Researcher: The target is the phage gp6-like head-tail connector protein from Brochothrix thermosphacta.

Target sequence: MITIVDIKTIKNALRIDHDYDDELLLDIYIPAAEIDIQTSITSNNDDSFFNDNKLYNLAVIILTNHFYEYHSIQTLDNVKDVNHSLSTLLQKLDGDYRLWAMNQQN

Starting binder sequence: SPLTALEGFKEFLKLFKKDKKEAMKFLRKILKEKGIDVDEEELLDMSMEGRIALFFLALRKEKKEN

Folding the sequences together gives this model.
């Protein structure tokens, strides 16, 4: 699956210096984080707002790290618990999207 | 042969962007093939973190079959 945020950016931010988890990062964690963030903001399939968006990139990094870290350690007992430490970031990103979407209509 | 758990989850993500309800229908089918019985409503209400956890449970069950 092709992602907007590439694996090199993710690995640098998370300080991963090995290739052991690359398949999981490429196929599961990064795409799951991107889809989760994008669909929480819009049902639109137009990805252009998210391209070269620093706030989006940061949100993807944070959520990918959450998935990566929690899966490595966590038991199934906490499957439904979600860390919303990035909620303020997502509120800002949502506001930015709504302003951008209004300007597309005009 | 049926899809591996990994192949199924990758397809689920592609469907999720298009149509969440169809994606949950597909994910339920994949999980059930691996012996995990979860309703579509439970999958829809679940966080993405939870869906990833069920995927790794499916992977674990897949390894035991081998």
């Amino acid at each position: 699956m092709i992602t907007i945020v590439d694996i090199k950016t993710i690995k640098n931010a998370l300080r991963i210096d090995h290739d052991y988890d690359d398949e999981l990062l490429l196929d599961i964690y990064i795409p799951a984080a991107e889809i989760d963030i994008q669909t929480s903001i819009t049902s639109n399939n137009d990805d252009s707002f998210f391209n070269d968006n620093k706030l989006y990139n940061l949100a993807v990094i944070i959520l990918t790290n959450h998935f990566y870290e929690y899966h490595s350690i966590q038991t199934l007992d906490n499957v439904k618990d979600v860390n919303h430490s990035l909620s303020t970031l997502l509120q800002k990103l949502d506001g930015d999207y709504r302003l951008w979407a209004m300007n597309q209509q005009n | 042969s049926p899809l591996t758990a990994l192949e199924g989850f990758k397809e689920f993500l592609k469907l999720f962007k298009k149509d969440k309800k169809e994606a949950m229908k597909f994910l339920r089918k994949i999980l059930k093939e691996k012996g995990i019985d979860v309703d579509e409503e439970e999958l829809l209400d679940m966080s993405m973190e939870g869906r990833i956890a069920l995927f790794f449970l499916a992977l674990r069950k897949e390894k035991k079959e081998n």

Nothing here is measured: every structure and every effect on binding is a model's prediction.

For the first step, what is the verdict on L6A/E49P in the binder: tighter, looser or the same?

Modeller: Looser, by prediction. In binder helix 1, L6 rests against the target's E23 and I28, whereas the short alanine makes no steady contact. In helix 4, E49 hydrogen-bonds to the target's H66 and packs against H66 and F67; proline keeps only F67 and can strain a helix. Binder M48 also loses the target's A32. Either replacement could be responsible, and the starting design remains the baseline.

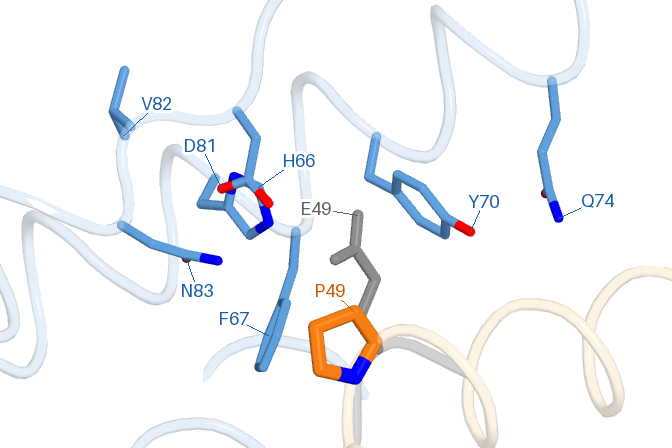
E49P near the target's H66 and F67, with the old side chain gray, the new one orange and target residues blue. In every panel, a dashed line is a polar contact in that particular model; the text counts only contacts that most of the models share.

Researcher: Does K17R/M48I bring about stronger binding than the baseline?

Modeller: No, predicted binding weakens. Arginine in helix 1 keeps lysine's hydrogen bond to the target's Q38 and adds packing on I35, but loses the salt bridge to D47. In helix 4, methionine spans the target's A32, D36 and F67, while the shorter, branched isoleucine misses A32. Binder L13 also loses the target's P31. These losses may outweigh the gain, and the pair is dropped.

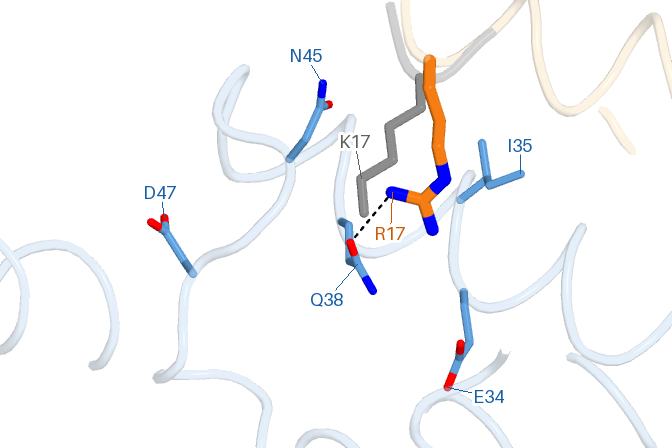
K17R with the target's I35, Q38 and D47.

Researcher: Does the L6I variant bind the target more tightly than the baseline does?

Modeller: No, about as tightly in the model. Isoleucine exchanges leucine's contacts with the target's E23 and I28 for packing against D27. The residues are similar in size and greasiness, and the trade appears even. The baseline stays.

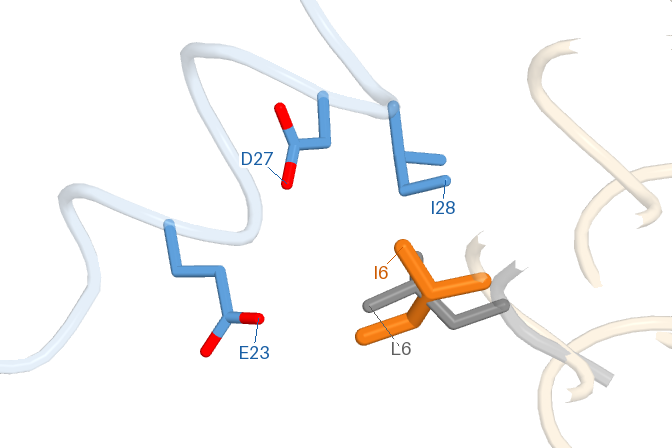
L6I with the target's E23, D27 and I28.

Researcher: What is the verdict on L13R/I52L?

Modeller: Far looser, the prediction says. In the baseline, binder L13 lies against the target's M1, P31 and A32, and binder I52 against A32 and F67. The variant has no reliable bound arrangement, so its contacts are unknown. A long, charged arginine plausibly suits that nonpolar patch poorly, though leucine's different branching may also matter. Neither is kept.

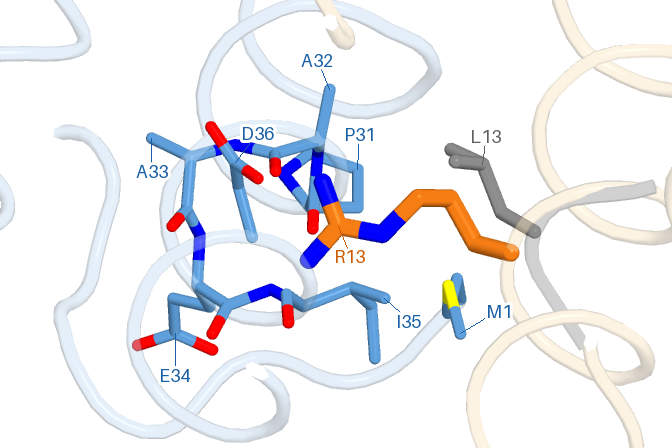
L13R laid onto the earlier design's pose, near the target's M1, P31 and A32.

Researcher: Does S47E strengthen binding?

Modeller: No, predicted binding roughly matches the baseline. Binder S47 sits in a loop and only grazes the target's K80 and V82. Glutamate could in principle pair with that lysine, but it forms no lasting contact, so serine stays.

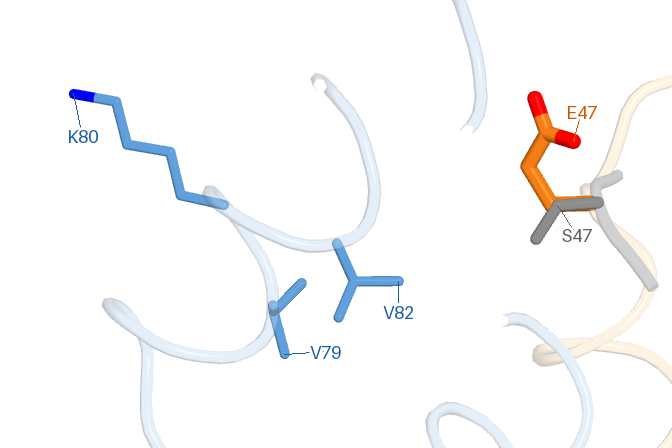
S47E with the target's V79, K80 and V82.

Researcher: Does the L27Y variant bind more tightly?

Modeller: Yes, it is predicted to, and it becomes the baseline. The binder's position 27 is in helix 2 and has no steady target contact as either leucine or tyrosine. Elsewhere, binder K17 gains packing on the target's N45. The larger ring might adjust how the binder's helices sit together, but the contacts do not really explain the gain.

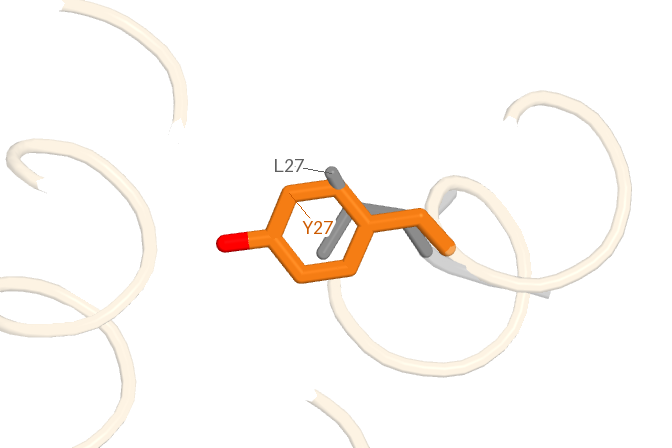
L27Y, with no target residue close enough to be drawn.

Researcher: And K10L: tighter, looser or the same?

Modeller: Looser in the model. Binder K10, in helix 1, lies along the target's D27 and forms a salt bridge with it. Leucine has no charge to offer and hardly reaches the aspartate. Since this replacement comes alone, the charge pair very likely contributes, and lysine stays.

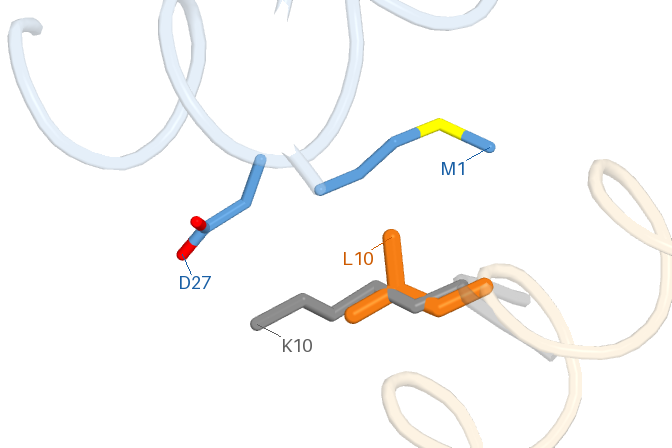
K10L with the target's M1 and D27.

Researcher: Does F55K give stronger binding than the baseline?

Modeller: No, predicted binding weakens greatly. Binder F55, in helix 4, covers the target's I28 with its ring. With lysine there, the model finds no dependable complex. I infer that this hydrophobic spot needs a nonpolar partner, although the ring may also support the binder's own fold. F55 is retained.

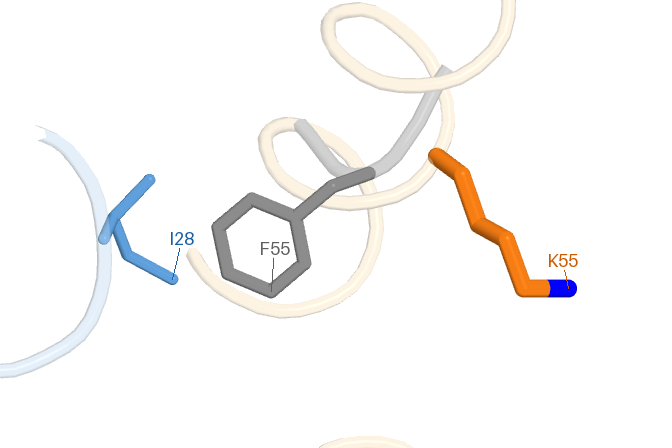
F55K laid onto the earlier design's pose, beside the target's I28.

Researcher: Does the L13V/F56E variant hold the target more tightly?

Modeller: No, less tightly by prediction. Valine keeps the target's M1 and P31 but swaps A32 for I35. Binder F56, in helix 4, packs against the target's L24, Y29 and H71; glutamate keeps H71 and hydrogen-bonds to Y29, but loses L24. Binder L6 and I52 gain the target's E23 and Y29, respectively. The new contacts may not repay a smaller side chain at 13 and a lost ring at 56. The baseline stands.

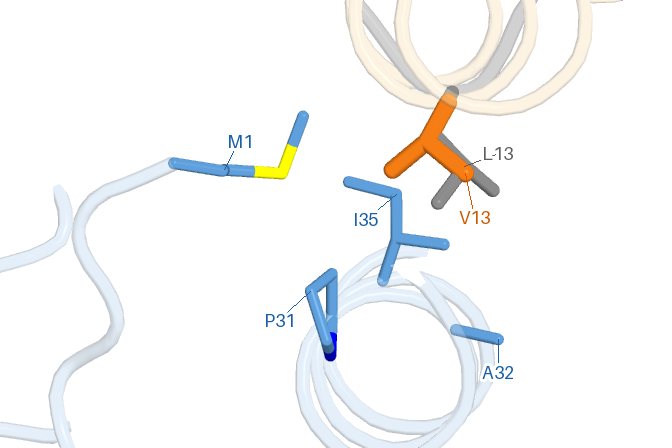
L13V with the target's M1, P31, A32 and I35.

Researcher: What is the verdict on E22A?

Modeller: About the same, as predicted binding goes. The binder's position 22, in helix 2, makes no steady target contact before or after, so its charge seems to matter little to the interface. The replacement is not adopted.

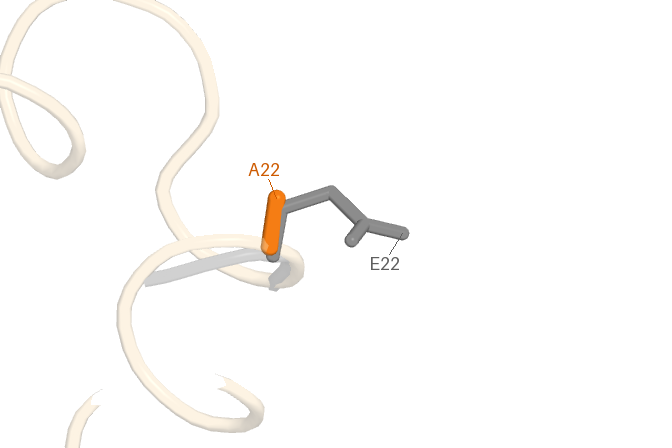
E22A, with no target residue near enough to be drawn.

Researcher: Does L13K/F56I lead to stronger binding?

Modeller: No, binding is expected to be far weaker, and no trustworthy complex emerges. Lysine puts a charge where leucine meets the target's M1, P31 and A32, while isoleucine removes the ring that meets L24, Y29 and H71. The resemblance to the arginine variant casts suspicion on charge at binder position 13, but neither step isolates it. The pair is discarded.

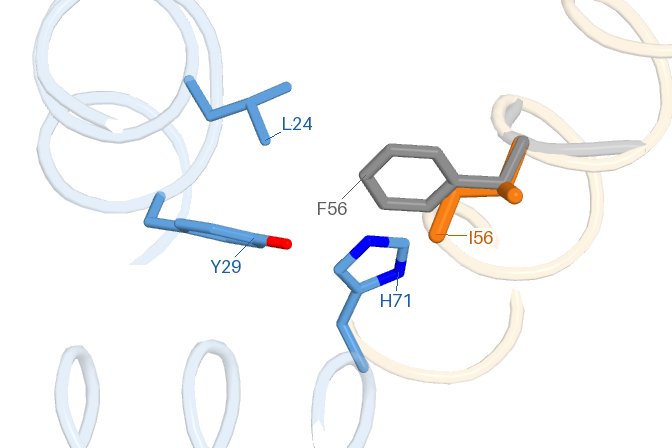
F56I laid onto the earlier design's pose, with the target's L24, Y29 and H71.

Researcher: Does the I52W variant bind more tightly than the baseline?

Modeller: No, far less tightly in the prediction. In this baseline, binder I52 fits among the target's I28, A32 and F67. With tryptophan, the binder has no well-defined placement. Both residues are hydrophobic, so the likely problem is too much bulk for the space. Isoleucine stays.

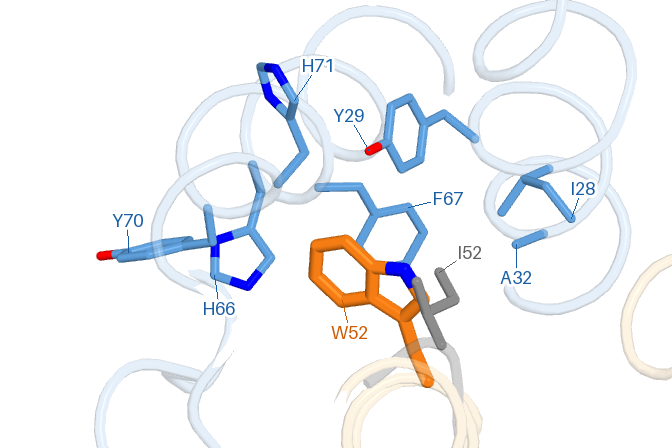
I52W with the target's I28, Y29, A32 and F67.

Researcher: How about L13K/I52V: tighter, looser or the same?

Modeller: Far looser by prediction, again without a credible bound arrangement. Lysine brings charge to the target's P31 and A32, and valine shortens the side chain serving I28, A32 and F67. Valine may leave a gap, but its own effect is unknown because lysine accompanies it. Neither is carried forward.

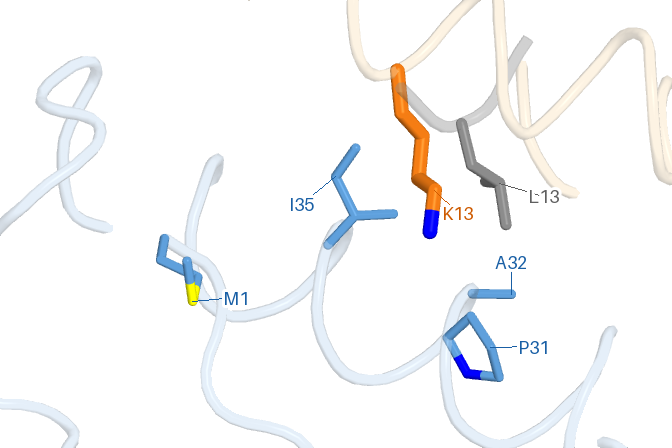
L13K with the target's M1, P31, A32 and I35.

Researcher: Does M48K/I52K bring stronger binding?

Modeller: No, modelled binding falls sharply. These binder residues sit a turn apart in helix 4, and both normally touch the target's A32 and F67. Lysine at 48 might conceivably pair with the target's D36, but no convincing complex forms. Burying positive charges against a largely nonpolar surface is probably too costly. The baseline holds.

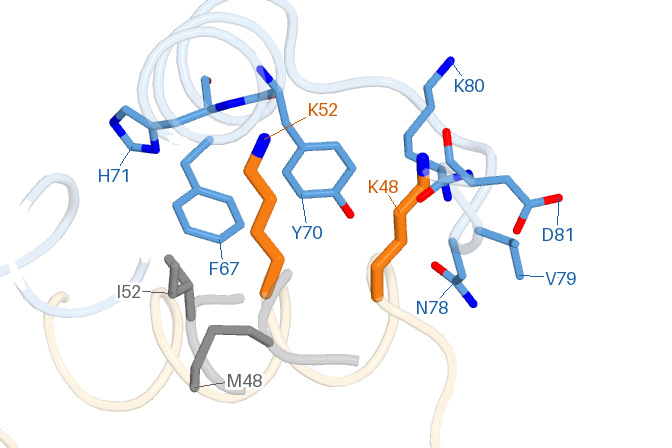
M48K/I52K laid onto the earlier design's pose, with the target's F67, Y70 and H71.

Researcher: Does the L6R/F9M variant bind more tightly?

Modeller: No, about as tightly in the model. Arginine trades leucine's packing on the target's I28 for salt bridges with E23 and D27. A turn along helix 1, methionine keeps phenylalanine's contact with the target's I28 but loses A32. Binder F55 gains the target's L24, while binder K17 loses I35 and N45, and binder I52 loses I28. Added charge pairing may simply offset lost packing. The baseline is unchanged.

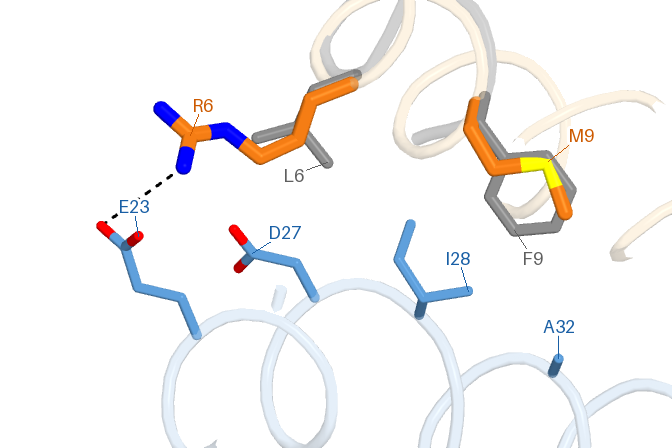
L6R/F9M with the target's E23, D27, I28 and A32.

Researcher: What is the verdict on E49L/F56P?

Modeller: Far looser, the model predicts. Leucine packs on the target's F67, as glutamate does in this baseline. Proline gives up the target's L24 and Y29 and only brushes H71. Binder I52 gains the target's Y29, but binder L13 loses M1, and binder K17 loses I35 and its hydrogen bond to Q38. Proline is the likelier cause, since it removes the ring and may distort helix 4, though it is not tested alone. Both are dropped.

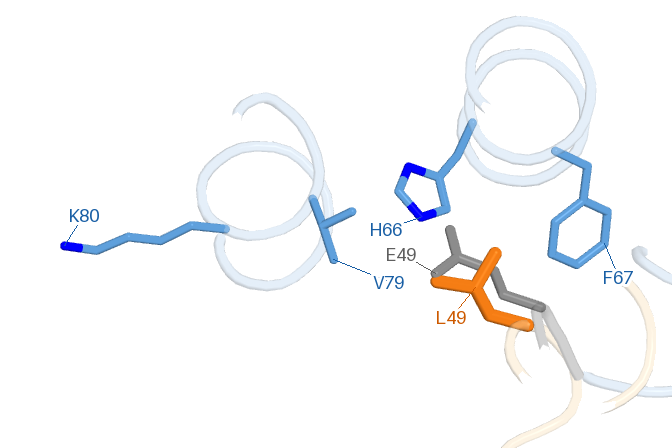
E49L with the target's H66, F67, V79 and K80.

Researcher: Does L6I/F56H bring about stronger binding than the baseline?

Modeller: Yes, stronger binding is predicted, and this becomes the baseline. Isoleucine packs on the target's E23 and D27 in place of I28. Histidine keeps a ring against the target's Y29 and H71 and adds a hydrogen bond to Y29. It loses the target's L24, which binder F55 picks up, while binder L13 loses M1 and binder I52 loses I28.

L6I alone makes little difference on the starting design, which points toward histidine, although the two may cooperate here. Glutamate at 56 also bonds to the target's Y29 in a variant predicted to be weaker, so the benefit may require both ring and hydrogen bond.

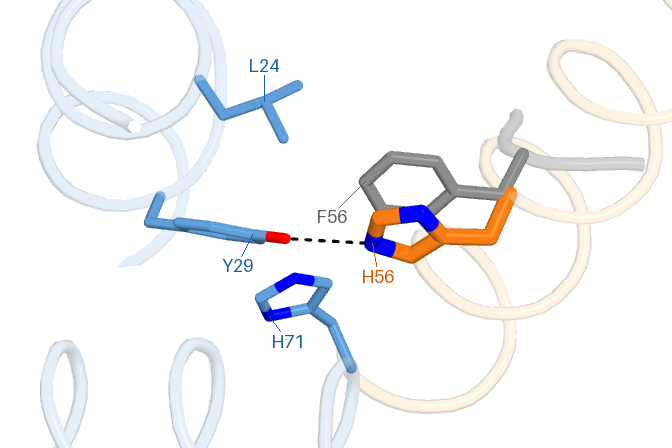
F56H with the target's L24, Y29 and H71.

Researcher: Which design is best overall?

Modeller: The one carrying L6I/L27Y/F56H. It is predicted to bind far better than the start, and the model is confident in its interface.

Final binder sequence: SPLTAIEGFKEFLKLFKKDKKEAMKFYRKILKEKGIDVDEEELLDMSMEGRIALFHLALRKEKKEN

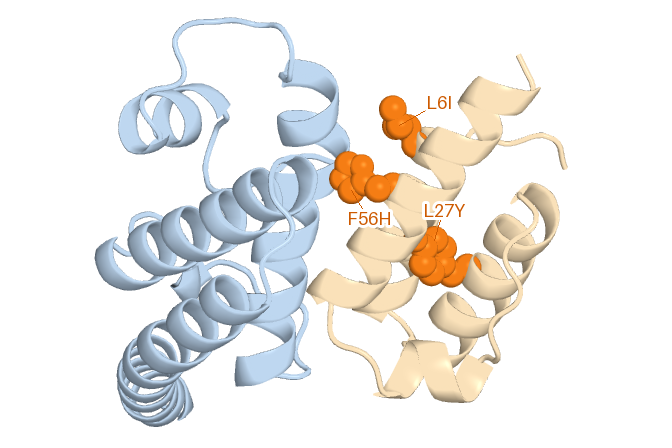
The whole final complex, with the target pale blue, the binder pale orange and side chains that differ from the start as orange spheres.

Researcher: What does this target want from a binder?

Modeller: The predictions favor a hydrophobic face built from binder helices 1 and 4. F9 and F55 cover the target's I28, L13 meets P31 and A32, and F16 lies on I35 and T39. Binder M48 and I52 share the target's F67, with position 52 apparently needing a medium-sized nonpolar side chain.

Around that face, they favor a positive charge at binder position 10 for the target's D27, and a ring that can hydrogen-bond at 56 for Y29 and H71. Binder E49 bonds to the target's H66, though it sits near the like-charged D36. Binder position 6 appears to accept leucine, isoleucine or arginine, and tyrosine is favored at 27 for reasons that remain unclear.

They argue against lysine at binder position 55 and tryptophan at 52. On the less direct evidence of paired replacements, they also disfavor positive charges at 13, 48 and 52, and proline in helix 4.